# Designing a minibinder against Peptidase M15

The target is Peptidase M15: MMNLSPHFTLEELTRSEIADRFNIDNAPKEQGILDNLKLLAEELENVRDLLNNPIRINSAYRCLSVNDKLGSKPTSAHTKGLAADLTCSGYGTPRDVVAAIARSNLEYDQVILEFDRWVHYAIAPKGEKPRKQKLIIDKNGTRPFA

The starting binder is: QEPFSKETLKKMVKAAKKMAKNNGSTFPKSFDPDNVDEEDFLKFLDSLSGDERDVLVDYAREASQ

The two are predicted to dock like this:
């Protein structure tokens, strides 16, 4: 499978148990989405360098067919190849990871601590200014990470 | 700090029920927008694939914009 960056492959960023279960081809078909995934992989390399530990990708790209099967909105950053959900157990907890990213100069659009279980990391589309949002999402709703 | 809207929680519950059906798992009875048991919800999340978990939270991310 294609290497998008030194440590991240297209297979890893398009892996989907739901796609496999329902025999859906989750490969990106549009060049724009592939371009986004290359940018995302490069930004994930910057995250990996910051944390100085391997990153596990729990989920990244979802094609619209997988998205529809799961009942999500078509506007998700994951359907555009602009987001990945990750952990980095060699560095610390998901909260530790978000804190490190929040202190950094990385140009993320969003970094979100989700249910103390994983980190949502999103980049802005090429040419758009990243929001640099730092958030927590859990049972109490959404709030700023501080 | 804004709690999830009723509309957002309804969408999350609907998606979670569909995911439970797809996995053959039982949706936790305590997953109620007004009375969410964190331990039961986290156990349910642990039973899901990465893409399923992400979809469930997509609605919360959209509401926070």
């Amino acid at each position: 499978m294609m290497n998008l960056s030194p440590h991240f492959t297209l297979e890893e960023l398009t892996r989907s148990e739901i796609a496999d279960r329902f025999n859906i081809d989750n490969a990106p078909k549009e060049q724009g989405i592939l371009d986004n995934l290359k940018l995302l992989a490069e930004e994930l390399e910057n995250v990996r360098d910051l944390l100085n530990n391997p990153i596990r990708i729990n989920s990244a790209y979802r094609c619209l067919s997988v998205n529809d099967k799961l009942g999500s909105k078509p506007t998700s950053a994951h359907t555009k190849g602009l987001a990945a959900d990750l952990t980095c157990s060699g560095y610390g907890t998901p909260r530790d990871v978000v804190a490190a990213i929040a202190r950094s100069n990385l140009e993320y659009d969003q970094v979100i601590l989700e249910f103390d279980r994983w980190v949502h990391y999103a980049i802005a589309p090429k040419g758009e200014k990243p929001r640099k949002q730092k958030l927590i999402i859990d049972k109490n709703g959404t709030r700023p990470f501080a | 700090q804004e709690p999830f809207s009723k509309e957002t929680l309804k969408k999350m519950v609907k998606a979670a029920k569909k995911m439970a059906k797809n996995n053959g798992s039982t949706f936790p009875k305590s997953f109620d927008p007004d009375n969410v048991d964190e331990e039961d919800f986290l156990k349910f999340l642990d039973s899901l694939s990465g893409d399923e978990r992400d979809v469930l939270v997509d609605y919360a991310r959209e509401a926070s914009q």

All structures and outcomes here are computed rather than measured, so each verdict on binding is a prediction from a modeled interface score.

## 1. Binder positions 23, 53 and 62

N23 hydrogen-bonds to target R21, R53 rests against target W118, and E62 grazes target T75. What do N23->D, R53->Y and E62->N do together?

Prediction: The score is about level, and the starting design stays. D23 forms a salt bridge with R21 and Y53 hydrogen-bonds to target E114, but binder D58 loses its salt bridge to target R62. These effects may cancel.

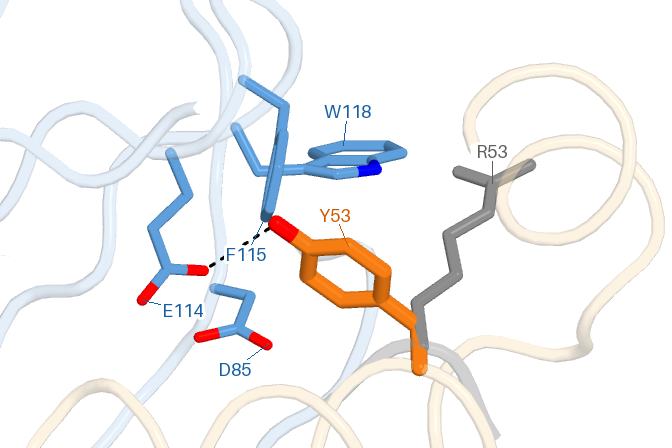
R53->Y near target E114 and W118, with the old side chain gray, the new one orange and target residues blue. In every panel, a dashed line is a polar contact in that particular model; the text follows the consensus of the predictions, so the two can differ.

## 2. Binder positions 23 and 54

N23 hydrogen-bonds to target R21. D54, in helix 3, bonds with target R62 and H78 but lies near the target's acidic D85 and E114. How do N23->L and D54->S fare?

Prediction: They bring a predicted gain and are carried forward. L23 nestles against target I18, F22, K69 and L70, while S54 hydrogen-bonds to R62, H78 and D85. Added nonpolar contact and relief of charge repulsion could each contribute.

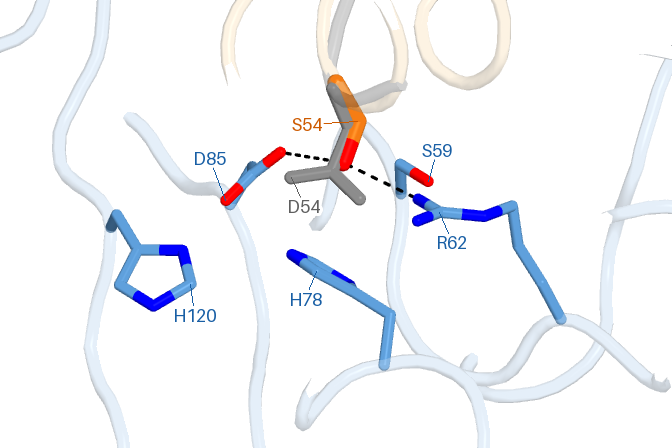
D54->S near target R62, H78 and D85.

## 3. Binder position 57

V57, in helix 3, touches target E114, F115, W118 and I137. What follows from V57->K?

Prediction: This is a better predicted binder and becomes the best design so far. K57 forms salt bridges with target D85 and E114 while still touching W118. Lysine probably suits the site because its long chain brings a positive charge to these acids.

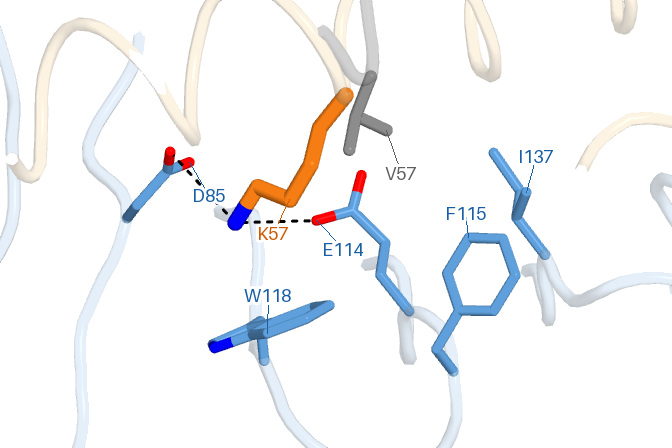
V57->K near target D85, E114 and W118.

## 4. Binder positions 38 and 49

E38, in helix 2, forms a salt bridge with target K139, and loop residue S49 touches target E17. What do E38->R and S49->H do?

Prediction: The variant is inferior by the score and is dropped. Both residues keep their neighbors, but the salt bridge disappears. Placing arginine beside a lysine may be unfavorable, though histidine could share the blame.

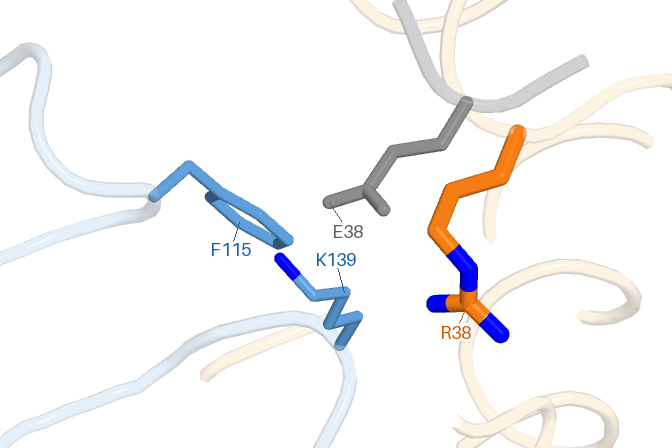
E38->R near target F115 and K139.

## 5. Binder position 38

E38 still pairs with target K139. How does E38->I fare?

Prediction: It yields a predicted gain and is kept. I38 lies against K139 without a salt bridge. Isoleucine may suit the hydrocarbon stretch of the lysine, although the contacts do not clearly explain the gain.

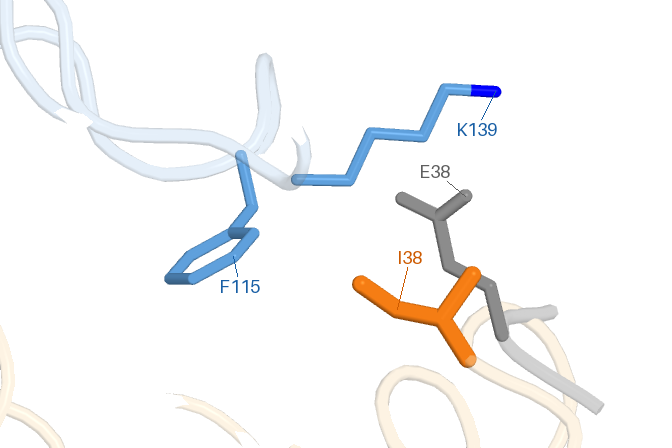
E38->I near target F115 and K139.

## 6. Binder position 58

D58, in helix 3, has a salt bridge to target R62 and hydrogen bonds to target S72 and S76. Does D58->E matter?

Prediction: The score hardly moves, so D58 stays. The longer acid loses the S72 bond but still reaches R62 and S76, which may be enough.

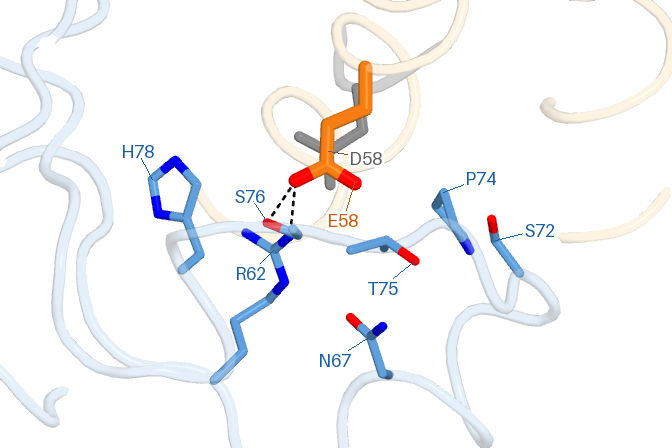
D58->E near target R62, S72 and S76.

## 7. Binder position 5

Loop residue S5 has no lasting contact with the target. What does S5->A do?

Prediction: Predicted binding is essentially unchanged, and S5 stays. A5 meets target K139 and N140, but these contacts appear to add little.

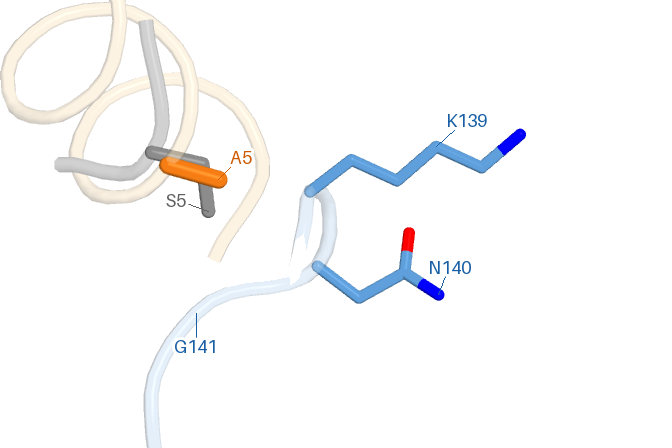
S5->A near target K139, N140 and G141.

## 8. Binder positions 14, 61 and 64

K14, in helix 1, has no regular target partner. In helix 3, R61 forms salt bridges with target D85 and E114 and hydrogen bonds with target H78 and H120, while S64 touches target T142. What comes of K14->L, R61->L and S64->T?

Prediction: The predicted loss is large, and none is kept. L14 stays unengaged and T64 still touches T142, while L61 trades the polar network for contact with target I112 and I137. That trade is the likeliest cause, though this variant does not isolate it.

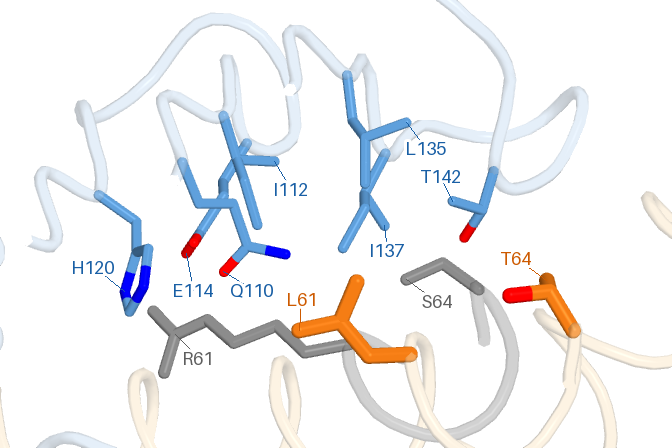
R61->L and S64->T near target I112, E114, I137 and T142.

## 9. Binder position 61

With R61 bonded to the same target acids and histidines, what does R61->L do alone?

Prediction: It makes a poorer predicted binder, so R61 stays. Leucine again reaches target I112 and I137, which apparently cannot repay the missing polar bonds. The contacts do not explain why the previous variant falls further.

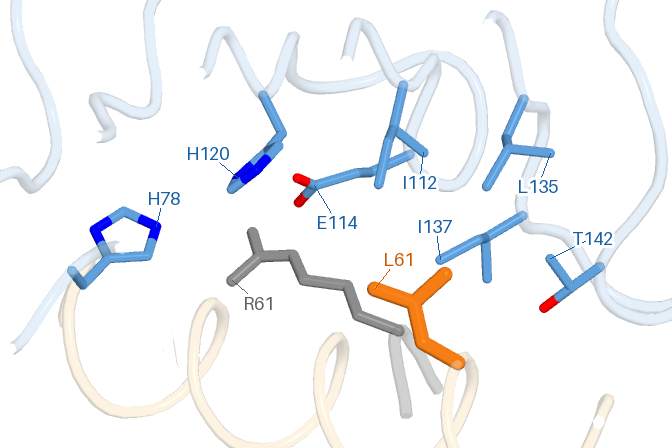
R61->L near target I112, E114, H120 and I137.

## 10. Binder positions 5 and 23

S5 lacks a stable partner, while L23, in helix 1, lies against target I18, F22, K69 and L70. How do S5->R and L23->A fare?

Prediction: They give a predicted loss and are discarded. R5 touches target N140, and A23 retains only a backbone hydrogen bond to target R21. Alanine is probably too short to cover the nonpolar patch, though an effect of R5 cannot be excluded.

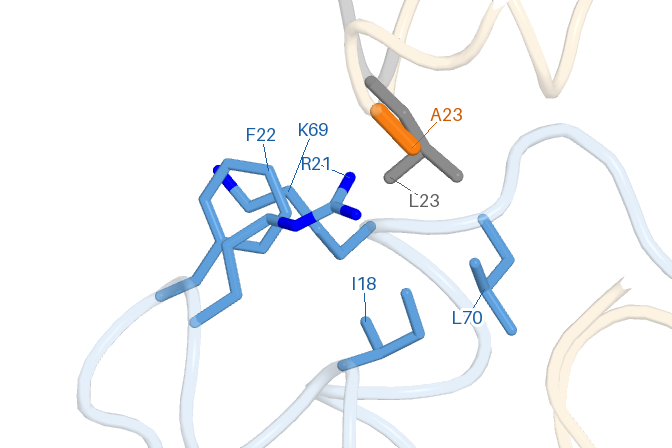
L23->A near target I18, F22, K69 and L70.

## 11. Binder position 62

In the best design so far, E62 in helix 3 forms a salt bridge with target K73. What does E62->D do?

Prediction: The two score about alike, and E62 stays. The shorter acid loses the bridge and only brushes target T75, suggesting that this charge pair contributes little.

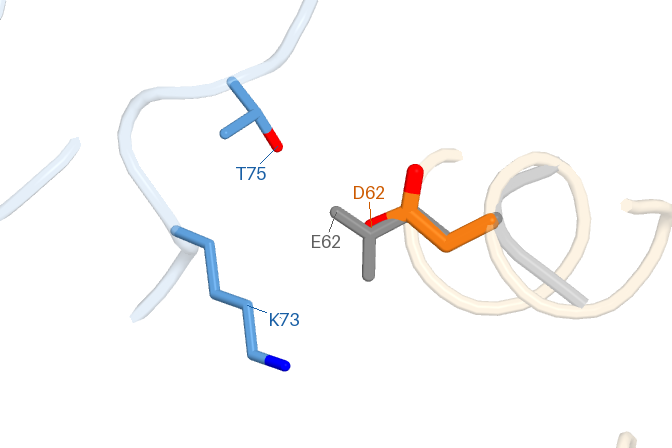
E62->D near target K73 and T75.

## 12. Binder position 19

M19, in helix 1, leans on target L70. What follows from M19->L?

Prediction: The variant is inferior by the score, so M19 stays. L19 still touches L70, but binder L23 no longer does. Branched leucine may fit this shared surface less well than flexible methionine.

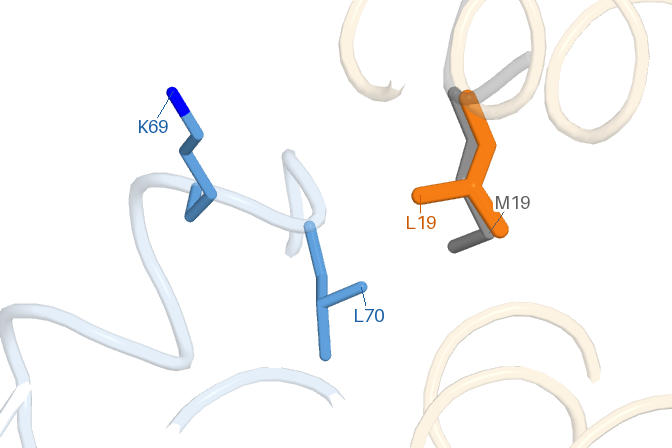
M19->L near target K69 and L70.

## 13. Binder position 61

R61 bonds with target H78, D85, E114 and H120. How does R61->T fare?

Prediction: It gives a much poorer predicted binder and is dropped. T61 touches only target I137. Short and uncharged, threonine seems unable to replace any of arginine's polar bonds.

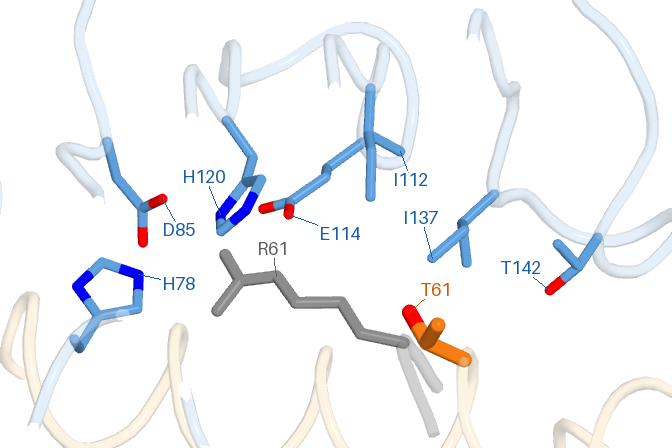
R61->T near target D85, E114, H120 and I137.

## 14. Binder positions 51, 52 and 64

Along helix 3, D51 hydrogen-bonds to target S16, E52 touches target I18, and S64 touches target T142. What do D51->E, E52->Q and S64->T do?

Prediction: The variant is superior by the score, and all three are carried forward. E51 keeps the S16 bond, hydrogen-bonds to the backbone of target E17 and I18, and lies against target I18, R62 and L70. Q52 only skims the surface, while T64 hydrogen-bonds to target Q110 and R131 and touches target L135. The gain may come from T64 or from E51's longer reach, despite the like charge of nearby E17.

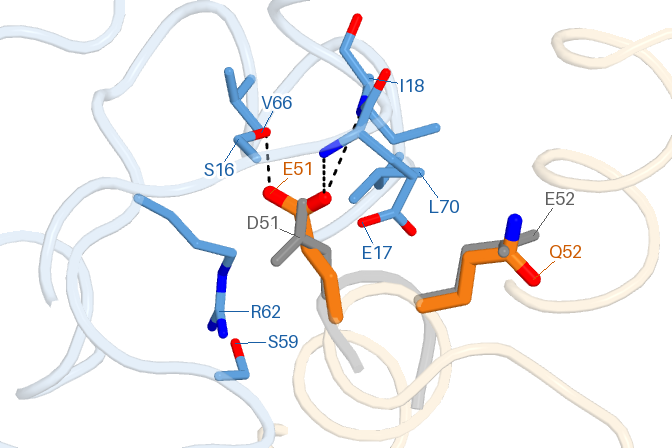
D51->E and E52->Q near target S16, E17, I18 and L70.

## 15. Binder positions 51 and 59

E51 hydrogen-bonds to target S16 and the adjoining backbone, and Y59 to the backbone of target G71. What comes of E51->M and Y59->V?

Prediction: There is a predicted loss, and neither is kept. M51 touches target S16, R62 and L70 without hydrogen bonding, and V59 has no lasting contact. Removing the polar group at either position could be responsible.

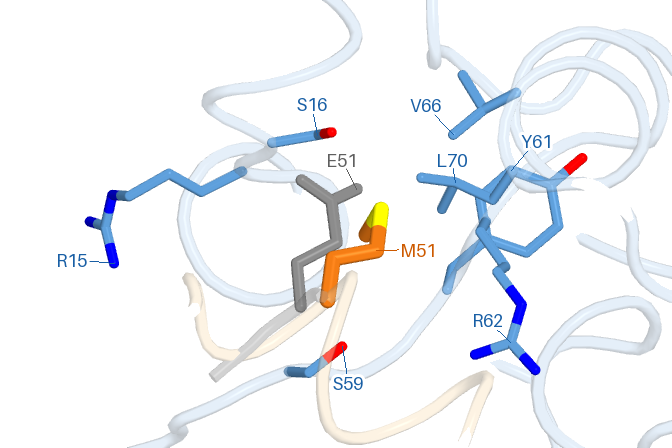
E51->M near target S16, R62 and L70.

## 16. Binder positions 42, 51 and 61

L42, in helix 2, touches target F115 and W118. E51 bonds with target S16, E17 and I18, and R61 with target D85, E114 and H120. How do L42->M, E51->Q and R61->F fare?

Prediction: The variant is far inferior by the score and is dropped. M42 loses W118, Q51 keeps only S16, and F61 lies against target L135, I137 and T142. Losing arginine's salt bridges probably matters, but the other changes may add to the cost.

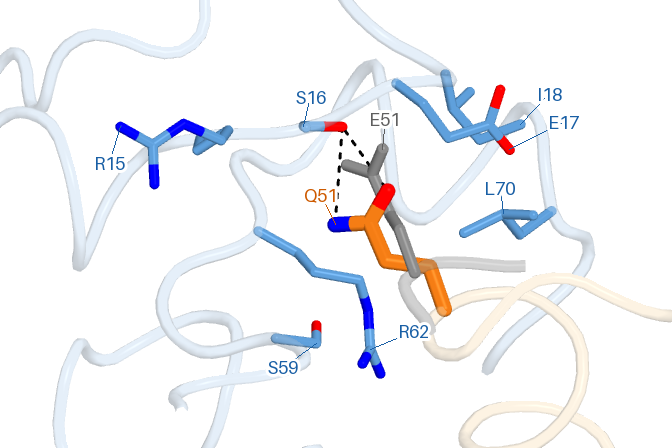
E51->Q near target S16, E17 and I18.

## 17. Binder positions 46 and 61

D46, in helix 2, pairs with target R117 and touches target W118, while R61 bridges to target D85 and E114. What do D46->W and R61->H do?

Prediction: They cause a large predicted loss and are discarded. W46 rests on target F115 and R117, and H61 hydrogen-bonds to E114. Neither forms a salt bridge, so lost charge pairing at either site is a plausible cause.

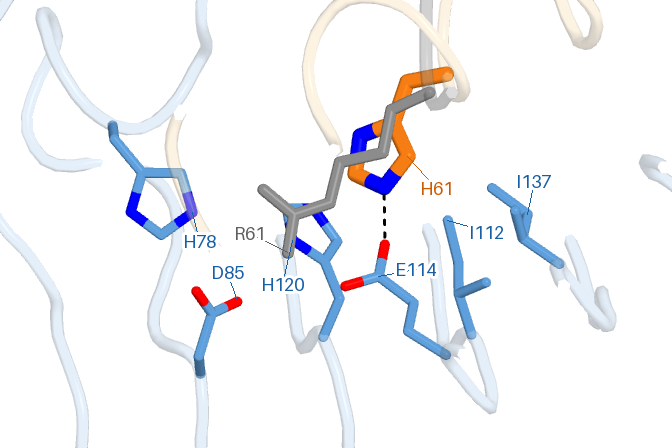
R61->H near target D85, E114 and H120.

## 18. Binder position 3

Loop residue P3 makes glancing contact with target K139, N140 and G141. Does P3->E matter?

Prediction: The score is much the same, and P3 stays. E3 is just as loosely engaged and forms no salt bridge with K139, which suggests a peripheral position.

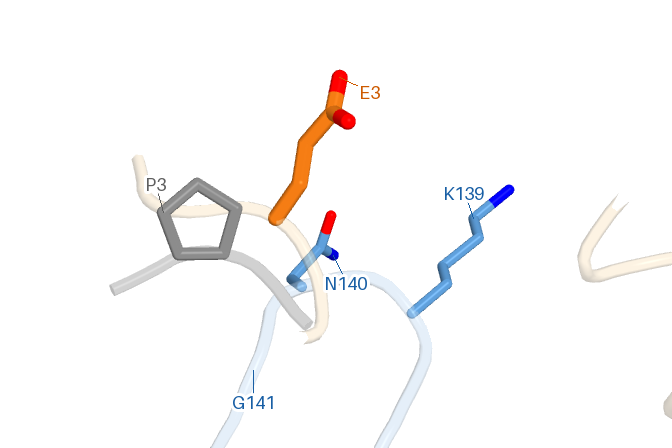
P3->E near target K139, N140 and G141.

## 19. Binder positions 5, 14 and 61

S5 and K14 have no regular partners, while R61 bonds with target D85, E114 and H120. What follows from S5->A, K14->L and R61->L?

Prediction: This is a much poorer predicted binder and is not kept. The binder shifts on the target, with A5 touching target N140, L14 unengaged and L61 against target I112 and I137. Since R61->L alone gives a predicted loss, it likely accounts for at least part of this one.

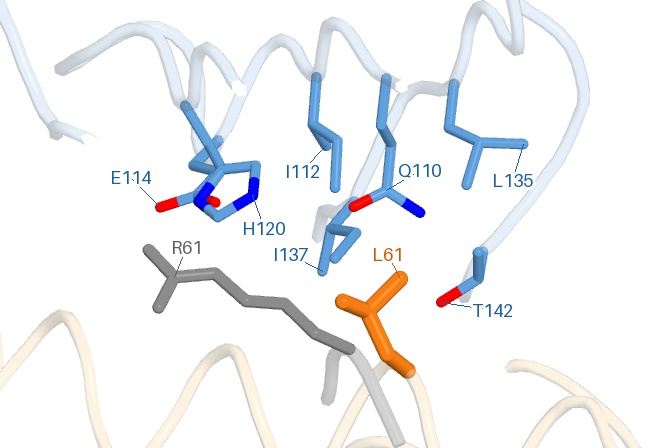
R61->L near target I112, E114, H120 and I137.

## The overall best design

Variant 14 is the overall best, a far better predicted binder than the start, with a confidently modeled interface. It carries N23->L, E38->I, D51->E, E52->Q, D54->S, V57->K and S64->T.

Its sequence is: QEPFSKETLKKMVKAAKKMAKNLGSTFPKSFDPDNVDIEDFLKFLDSLSGEQRSVLKDYAREATQ

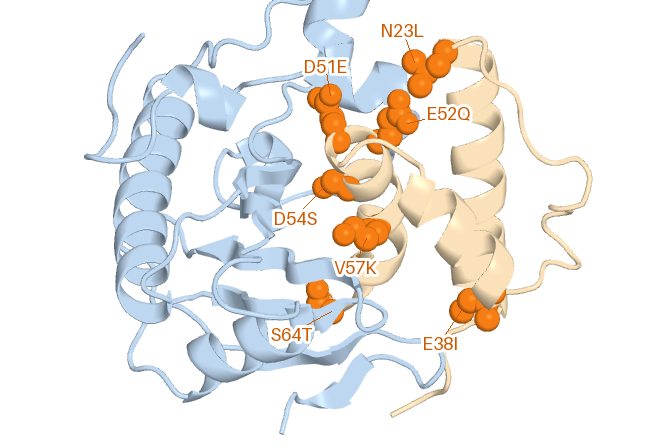
The final complex, with the target pale blue, the binder pale orange and side chains that differ from the start as orange spheres.

## What this target wants from a binder

The predictions most clearly favor long, positive side chains at binder positions 57 and 61, facing target D85 and E114. They also favor a small, neutral hydrogen-bonding residue at 54, glutamate at 51 to reach the target backbone, and possibly threonine at 64, although each of these arrives with other changes.

Outside helix 3, the predictions favor nonpolar contact: binder M19 and L23 on the patch around target L70, and binder I38 against target K139. The changes tried at binder positions 3, 58 and 62 make little difference.

The predictions argue against replacing binder R61, since every variant that does so is inferior by the score. On weaker evidence from combined changes, they also disfavor alanine at 23, arginine at 38, and removing the polar groups at 46, 51 or 59.